The target is a thiol-disulfide isomerase/thioredoxin from Pseudomonadota.

Target sequence: MRAILFRLSLLLLLSSATATAAEGVRASPWEGRGADGHSIRFDPDHLERPAILMFWATWCPYCKALMPHVQTVYDAAGKAKLDVYAIDIQDDGDPVAELRERGQTFTLVRDGDAIAKQYGVKGTPGLLLVDRSGAIVYRRVGGDAPEAVEAALRERLGLPALPPASSPP

Starting minibinder sequence: MTEEERAARAELLMNMLEQLENLPPTTDAQIIKDMYDAAEYAYNRLNIEPMRRLFEDNGQGDLWDDTIARAEQLLADLAEQYERALQ

Here is the predicted structure of the unmutated complex.
């Protein structure tokens, strides 16, 4: 019986996600695998620093547009003040090679579909900012422009604001 | 590749195409090119005989036909959008 292979009702029900990862809600703990296969544990009860949880796939066009902006935030904050987890979901590509090729220094979490399900993240890109207390203080799901996401992250992290945007090319 | 692995990959590729069909529109040529490349990746891996046979053996040949037709339309639409974005 191959019913799970072709569950059209599930595909058609990918409308608005329930808000299991709403702002003000506590982040859920998880365990995943890093680029080299080592275990990565996220425990919102024992965070040393705030964390960005970014849900992506190597094929994802808007992830390609967004992730350089997240890298800029990571560079501005520094690795001592911020963790960034790039949680690979819905993907059959090579996320290790892709992050290396893009020059992105995030912590890769491989095979992250179960983690996305925990957070009610149904597609890519998804992004959460978790503060040191373990609370979700920013959530991006859907169409926020990369510059707006970067500005929101900078504000919540106490980083210098971006200069006003130039006219688009 | 086992039959279970092929079925899981088919579901993943169909989900990719559905997400690509529903992405917000853009005039950014690079984003449109990335959409095209992702759609082409999924299409080329679905439009092969082992996949068609998998769908037919599960009574879902019409779903496969529809999926391929929509992917071809998406590729044509994205190619046109890309040309416009370069102008």
């Amino acid at each position: 019986m191959r019913a799970i292979l072709f569950r059209l009702s599930l595909l058609l029900l990918l409308s608005s996600a329930t808000a299991t990862a709403a702002e003000g809600v506590r982040a859920s703990p998880w365990e995943g695998r890093g680029a080299d296969g080592h275990s990565i544990r996220f425990d919102p009860d024992h965070l040393e620093r705030p964390a960005i949880l970014m849900f992506w796939a190597t094929w994802c066009p808007y992830c390609k547009a967004l992730m350089p902006h997240v890298q800029t935030v990571y560079d501005a904050a520094g690795k001592a003040k911020l963790d960034v987890y790039a949680i690979d979901i819905q993907d059959d590509g090579d996320p290790v090679a892709e992050l290396r090729e893009r020059g992105q220094t995030f912590t890769l979490v491989r095979d992250g579909d179960a983690i996305a399900k925990q957070y009610g993240v149904k597609g890519t890109p998804g992004l959460l900012l978790v503060d040191r207390s373990g609370a979700i203080v920013y959530r991006r799901v859907g169409g926020d422009a990369p510059e707006a996401v970067e500005a929101a992250l900078r504000e919540r992290l106490g980083l210098p604001a971006l200069p006003p945007a130039s006219s688009p090319p | 590749m086992t039959e279970e692995e092929r079925a899981a990959r088919a579901e993943l590729l169909m989900n990719m195409l559905e997400q690509l069909e529903n992405l917000p529109p853009t005039t950014d040529a690079q984003i449109i090119k990335d959409m095209y490349d992702a759609a082409e990746y999924a299409y080329n891996r679905l439009n092969i005989e082992p996949m068609r046979r998998l769908f037919e053996d599960n009574g879902q040949g019409d779903l496969w036909d529809d999926t391929i037709a929509r992917a071809e339309q998406l590729l044509a639409d994205l190619a046109e959008q890309y040309e416009r974005a370069l102008q």

Every structure and binding effect described here is a computational prediction, not a measurement.

The starting design is the first baseline. In its first helix, Glu3 has no steady target contact, while Gln19 packs against target Trp59 and hydrogen-bonds to target Gln90. Is E3M/Q19M favourable or unfavourable for binding?

Prediction: Strongly unfavourable. Met3 makes no steady contact either, and Met19 rests on target Trp59 and Thr124. The binder shifts, and both its hydrogen bonds to Gln90, from positions 15 and 19, disappear. Losing the Gln19 amide is a plausible cause, though neither mutation is tested alone.

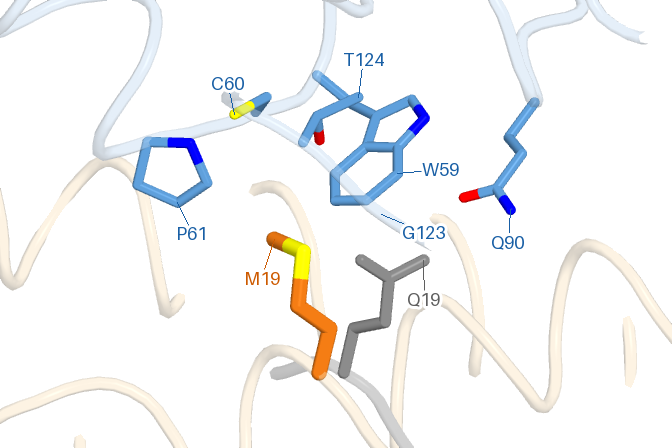
Q19M with target Trp59, Gln90 and Thr124, showing the old side chain in gray, the new in orange and target residues in blue. The close-ups each come from a single predicted structure, whose polar contacts are dashed; some don't hold up in repeat predictions, and the text doesn't count them.

Binder Met16, in the first helix, lies against target Trp59. What's the likely effect of M16F?

Prediction: Likely a large loss in binding. The mutant has no reliably modelled placement. A rigid ring may not fit where a flexible chain did.

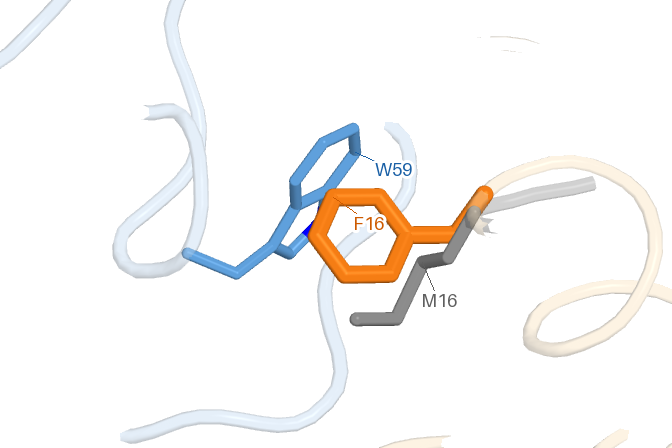
M16F overlaid on the earlier pose, with target Trp59.

Binder Arg9, in the first helix, forms a salt bridge with target Asp92, and binder Asn58, in the third, touches target Arg2. Does the R9E/N58L mutant retain less affinity than the baseline?

Prediction: No, it holds more, and becomes the baseline. Neither new residue has a steady target contact. The binder shifts, its Tyr41 stops packing on Asp92, and its Arg45 takes over the salt bridge. That replacement may offset losing Arg9, but neither mutation can be credited individually.

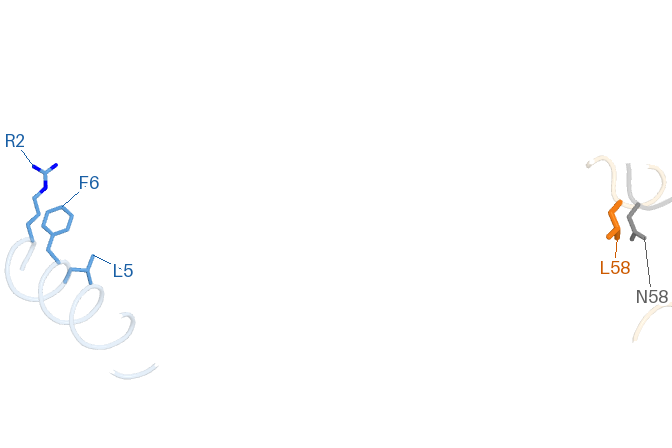
N58L with target Arg2, Leu5 and Phe6.

Binder Leu12, in the first helix, sits against the target loop of Gln90, Asp91 and Asp92. Does the L12Y mutant gain or lose affinity?

Prediction: It loses a great deal. Tyr12 touches only Asp91 and Asp92. As the binder moves, its Asn15 loses the hydrogen bond to target Gln90 and its Ala38 leaves target Trp59, suggesting that the ring is too bulky.

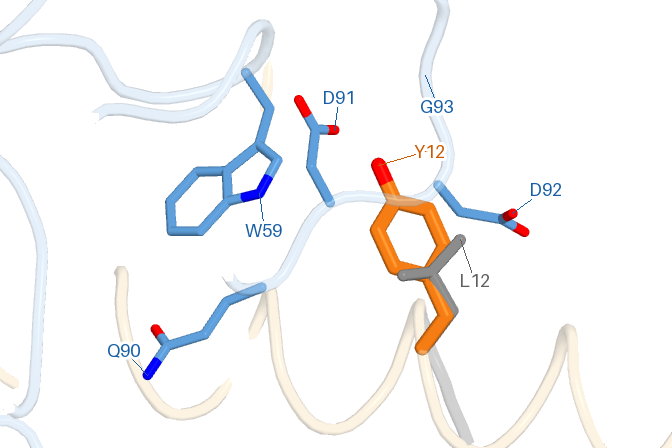
L12Y with target Gln90, Asp91 and Asp92.

Binder Leu12 contacts target residues 90 to 92, while binder Leu23, in the loop after the first helix, contacts target Pro61 and Tyr62. Is L12M/L23I favourable or unfavourable?

Prediction: Highly unfavourable. Both new residues keep the same partners, but binder Pro24 and Met35 lose contact with Tyr62, including Pro24's backbone hydrogen bond. Altered side-chain shape may disturb the fit, although this mutant cannot show which mutation matters.

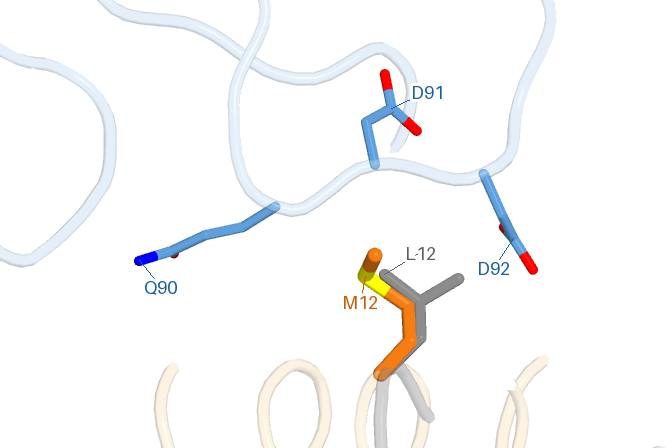
L12M with target Gln90, Asp91 and Asp92.

Binder Asn15, in the first helix, hydrogen-bonds to target Gln90. What's the likely effect of N15F?

Prediction: Likely no real change, so the baseline stands. Phe15 packs against target Trp59 and Gln90, while binder Gln19 loses its bond to Gln90 and binder Leu20 leaves Trp59. The new packing may roughly repay those losses.

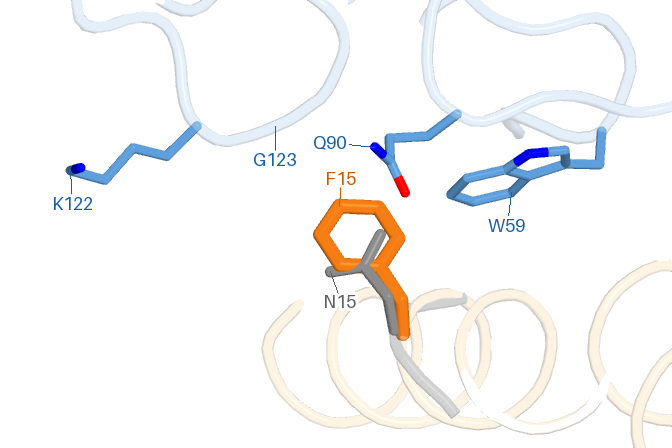
N15F with target Trp59 and Gln90.

Binder Met35, in the second helix, rests on target Pro61 and Tyr62. Does the M35E mutant retain less affinity than the baseline?

Prediction: Yes, far less. No dependable pose emerges, probably because pressing a carboxylate against these rings strips away its water without supplying a countercharge.

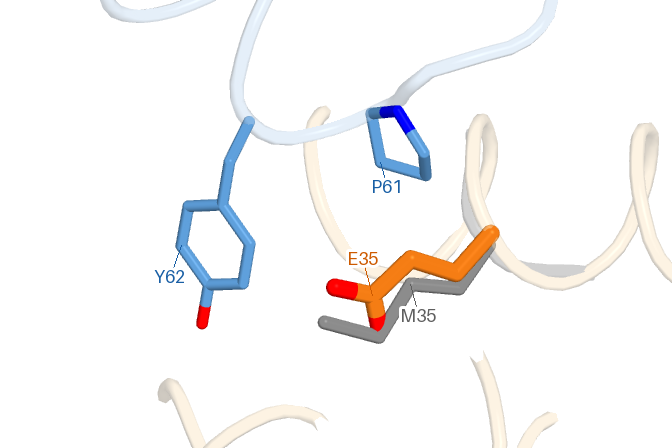
M35E overlaid on the earlier pose, with target Pro61 and Tyr62.

Binder Leu12 still lies against target Gln90, Asp91 and Asp92. Does the L12F mutant gain or lose affinity?

Prediction: It loses affinity. Phe12 reaches all three residues, but binder Ala38 comes off target Trp59, as it did with tyrosine. An aromatic ring here may hold the neighbouring helix away.

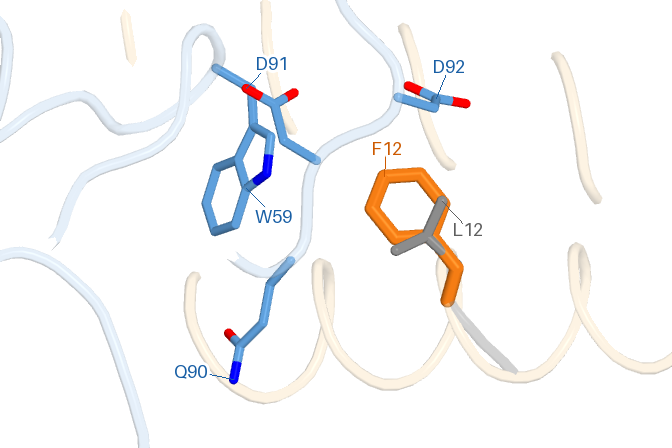
L12F with target Trp59, Gln90, Asp91 and Asp92.

With binder Leu12 touching those same three target residues, is L12M on its own favourable or unfavourable?

Prediction: Strongly unfavourable. Met12 keeps Gln90 and Asp91 but misses Asp92. That small difference hardly explains so large a drop, though leucine's branched shape may fit better. L12M alone could therefore account for the earlier double mutant's result.

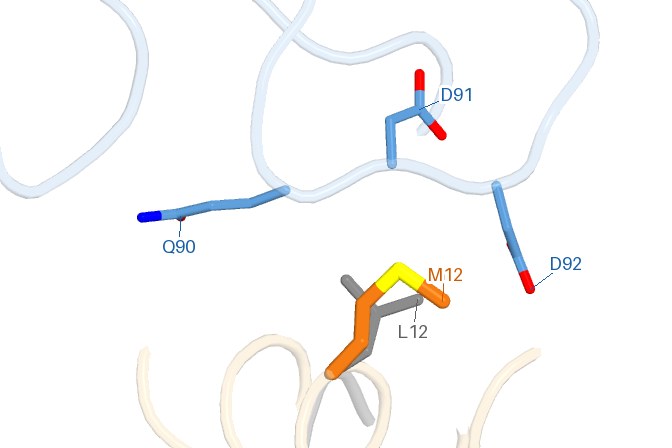
L12M with target Gln90, Asp91 and Asp92.

Leu23, in the binder's loop, packs against target Pro61 and Tyr62. What's the likely effect of L23Q?

Prediction: Likely a gain in binding, and this mutant becomes the baseline. Gln23 touches only Tyr62, which binder Met35 no longer reaches. The reduced contact does not explain the gain; perhaps a polar residue suits this loop better.

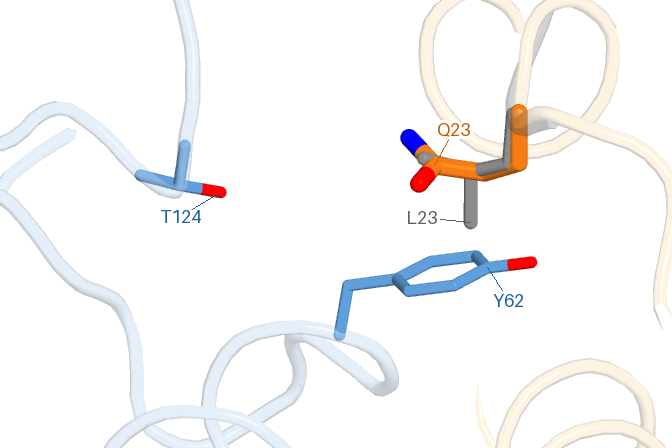
L23Q with target Tyr62 and Thr124.

Binder Glu11, in the first helix, has no steady target contact. Does the E11D mutant retain less affinity than the baseline?

Prediction: No, it retains about the same, and is not carried forward. Asp11 meets target Phe6. In a shifted pose, binder Gln19, Pro24 and Thr26 gain contacts with target Gly123, Gly143 and Tyr62 respectively, while binder Asp34 stops packing on target Lys64. Shortening this acidic side chain seems to matter little overall.

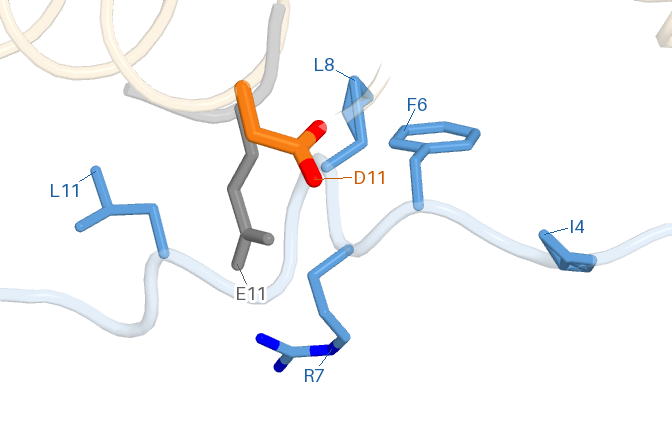
E11D with target Ile4, Phe6 and Arg7.

Binder Met16 packs against target Trp59. Does the M16R mutant gain or lose affinity?

Prediction: It gains affinity and becomes the baseline. Arg16 keeps the Trp59 contact and forms a salt bridge with target Asp92, replacing the one from binder Arg45. Binder Pro24, Thr26 and Tyr41 gain packing on target Gly143, Tyr62 and Asp92 respectively, while binder Leu12 leaves target Asp91 and binder Asp34 stops packing on target Lys64. Arginine probably works because, unlike phenylalanine, it offers both a flexible stem and a positive tip.

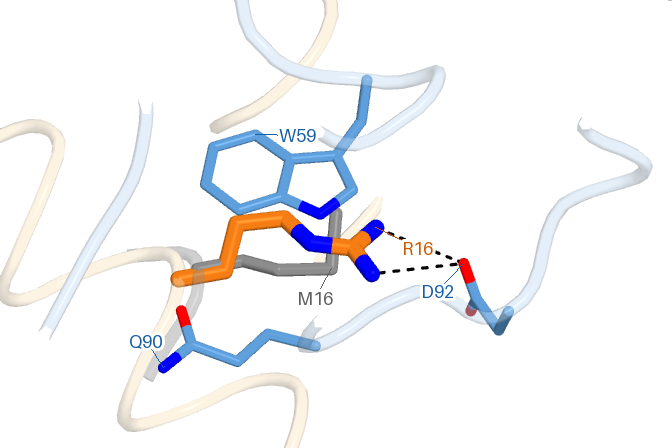
M16R with target Trp59, Gln90 and Asp92.

Binder Leu12 now contacts target Gln90 and Asp92. Is L12I favourable or unfavourable?

Prediction: Unfavourable. The binder shifts, and Ile12 only grazes target Gln90 and Asp91. Branching nearer the backbone probably leaves it unable to fill leucine's space.

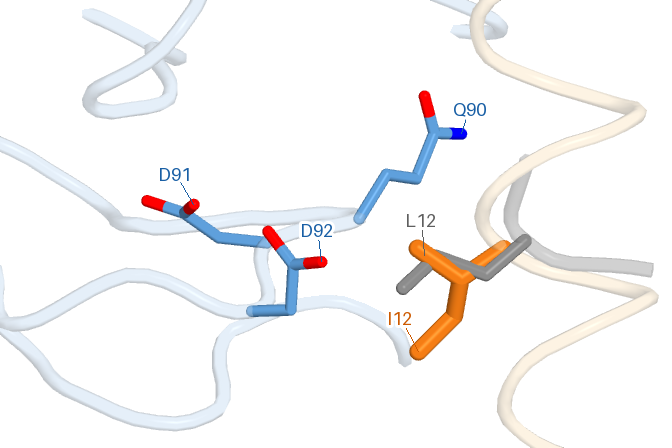
L12I with target Gln90, Asp91 and Asp92.

Starting again from binder Leu12 against target Gln90 and Asp92, what's the likely effect of L12P?

Prediction: Likely a severe loss in binding. Pro12 has no steady target contact, and the binder moves. Its Asn15 and Tyr41 lose their hydrogen bonds to target Gln90 and Asp92. New bonds from binder Gln19 to target Thr124 and from binder Gln60 to the backbone of target Phe6 do not compensate. Proline probably distorts the helix as well as removing leucine's packing.

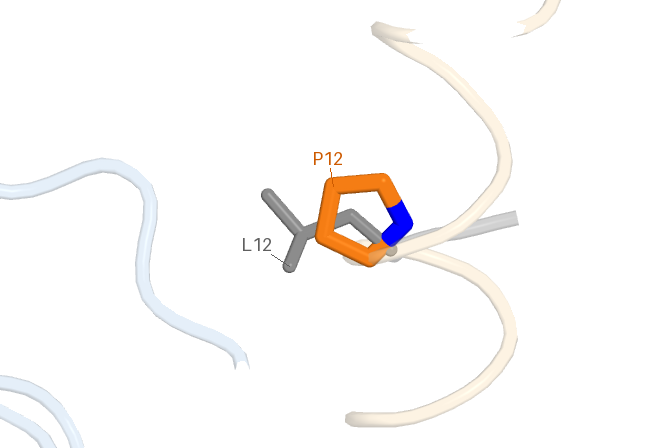
L12P, with no target residue close enough to be drawn.

Binder Leu20, in the first helix, rests on target Trp59 and Pro61. Does the L20R mutant retain less affinity than the baseline?

Prediction: Yes, much less. The model finds no convincing arrangement for the complex. This nonpolar patch probably cannot accommodate a long, charged side chain.

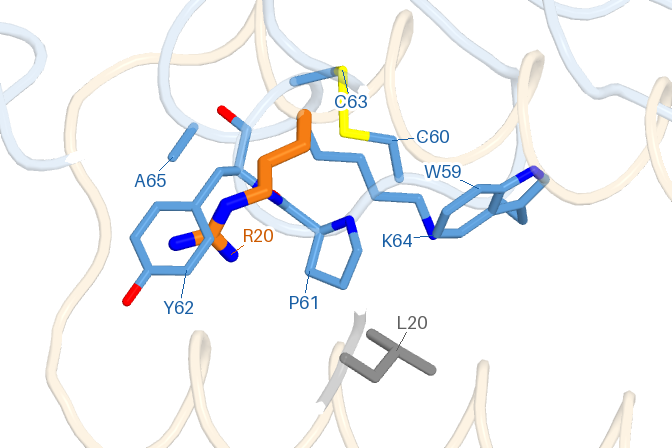
L20R overlaid on the earlier pose, with target Trp59, Pro61 and Tyr62.

Pro24, in the binder's loop, packs against target Tyr62 and Gly143 and hydrogen-bonds to Tyr62 through its backbone. Does the P24M mutant gain or lose affinity?

Prediction: It loses heavily, with no reliable bound pose. Proline's rigidity may be what holds the loop in position for those contacts.

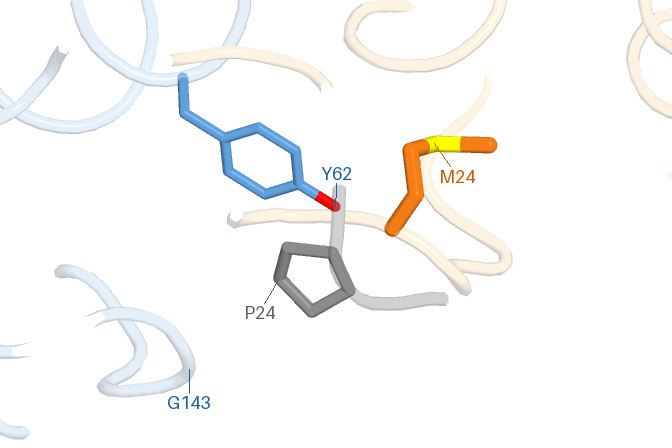
P24M overlaid on the earlier pose, with target Tyr62 and Gly143.

The best design carries R9E/M16R/L23Q/N58L. It has a confidently modelled interface and is predicted to bind far better than the starting design.

Final sequence: MTEEERAAEAELLMNRLEQLENQPPTTDAQIIKDMYDAAEYAYNRLNIEPMRRLFEDLGQGDLWDDTIARAEQLLADLAEQYERALQ

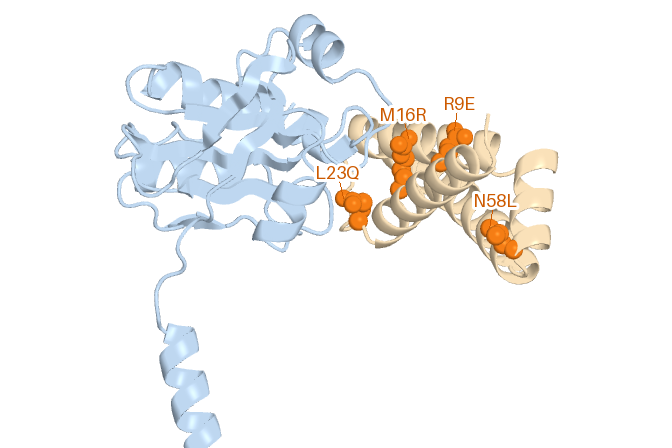
The final complex, with the target in pale blue, the binder in pale orange and the mutated side chains as orange spheres.

The predictions favour nonpolar cover for target Trp59 and Pro61, supplied by binder Leu20, Met35 and Ala38. Around target Tyr62, they favour a loop with polar Gln23 and rigid Pro24, supported by binder Thr26 and Ile31.

At the target's Gln90 to Asp92 loop, they favour leucine at binder position 12 and a flexible, positive arginine at 16, which spans Trp59 and Asp92. Binder Tyr41 hydrogen-bonds to Asp92, and binder Asn15 and Gln19 to Gln90, with Gln19 also reaching the backbone of target Thr124. Binder position 15 tolerates phenylalanine, and position 11 either acidic residue. Binder Glu9 lies near the like-charged Asp92 and is never tested alone, so it offers no rule to copy.

The predictions argue against arginine at binder position 20, glutamate at 35, an aromatic ring at 16, and replacing Pro24. Above all they favour keeping Leu12, where even similarly sized nonpolar substitutes fare worse.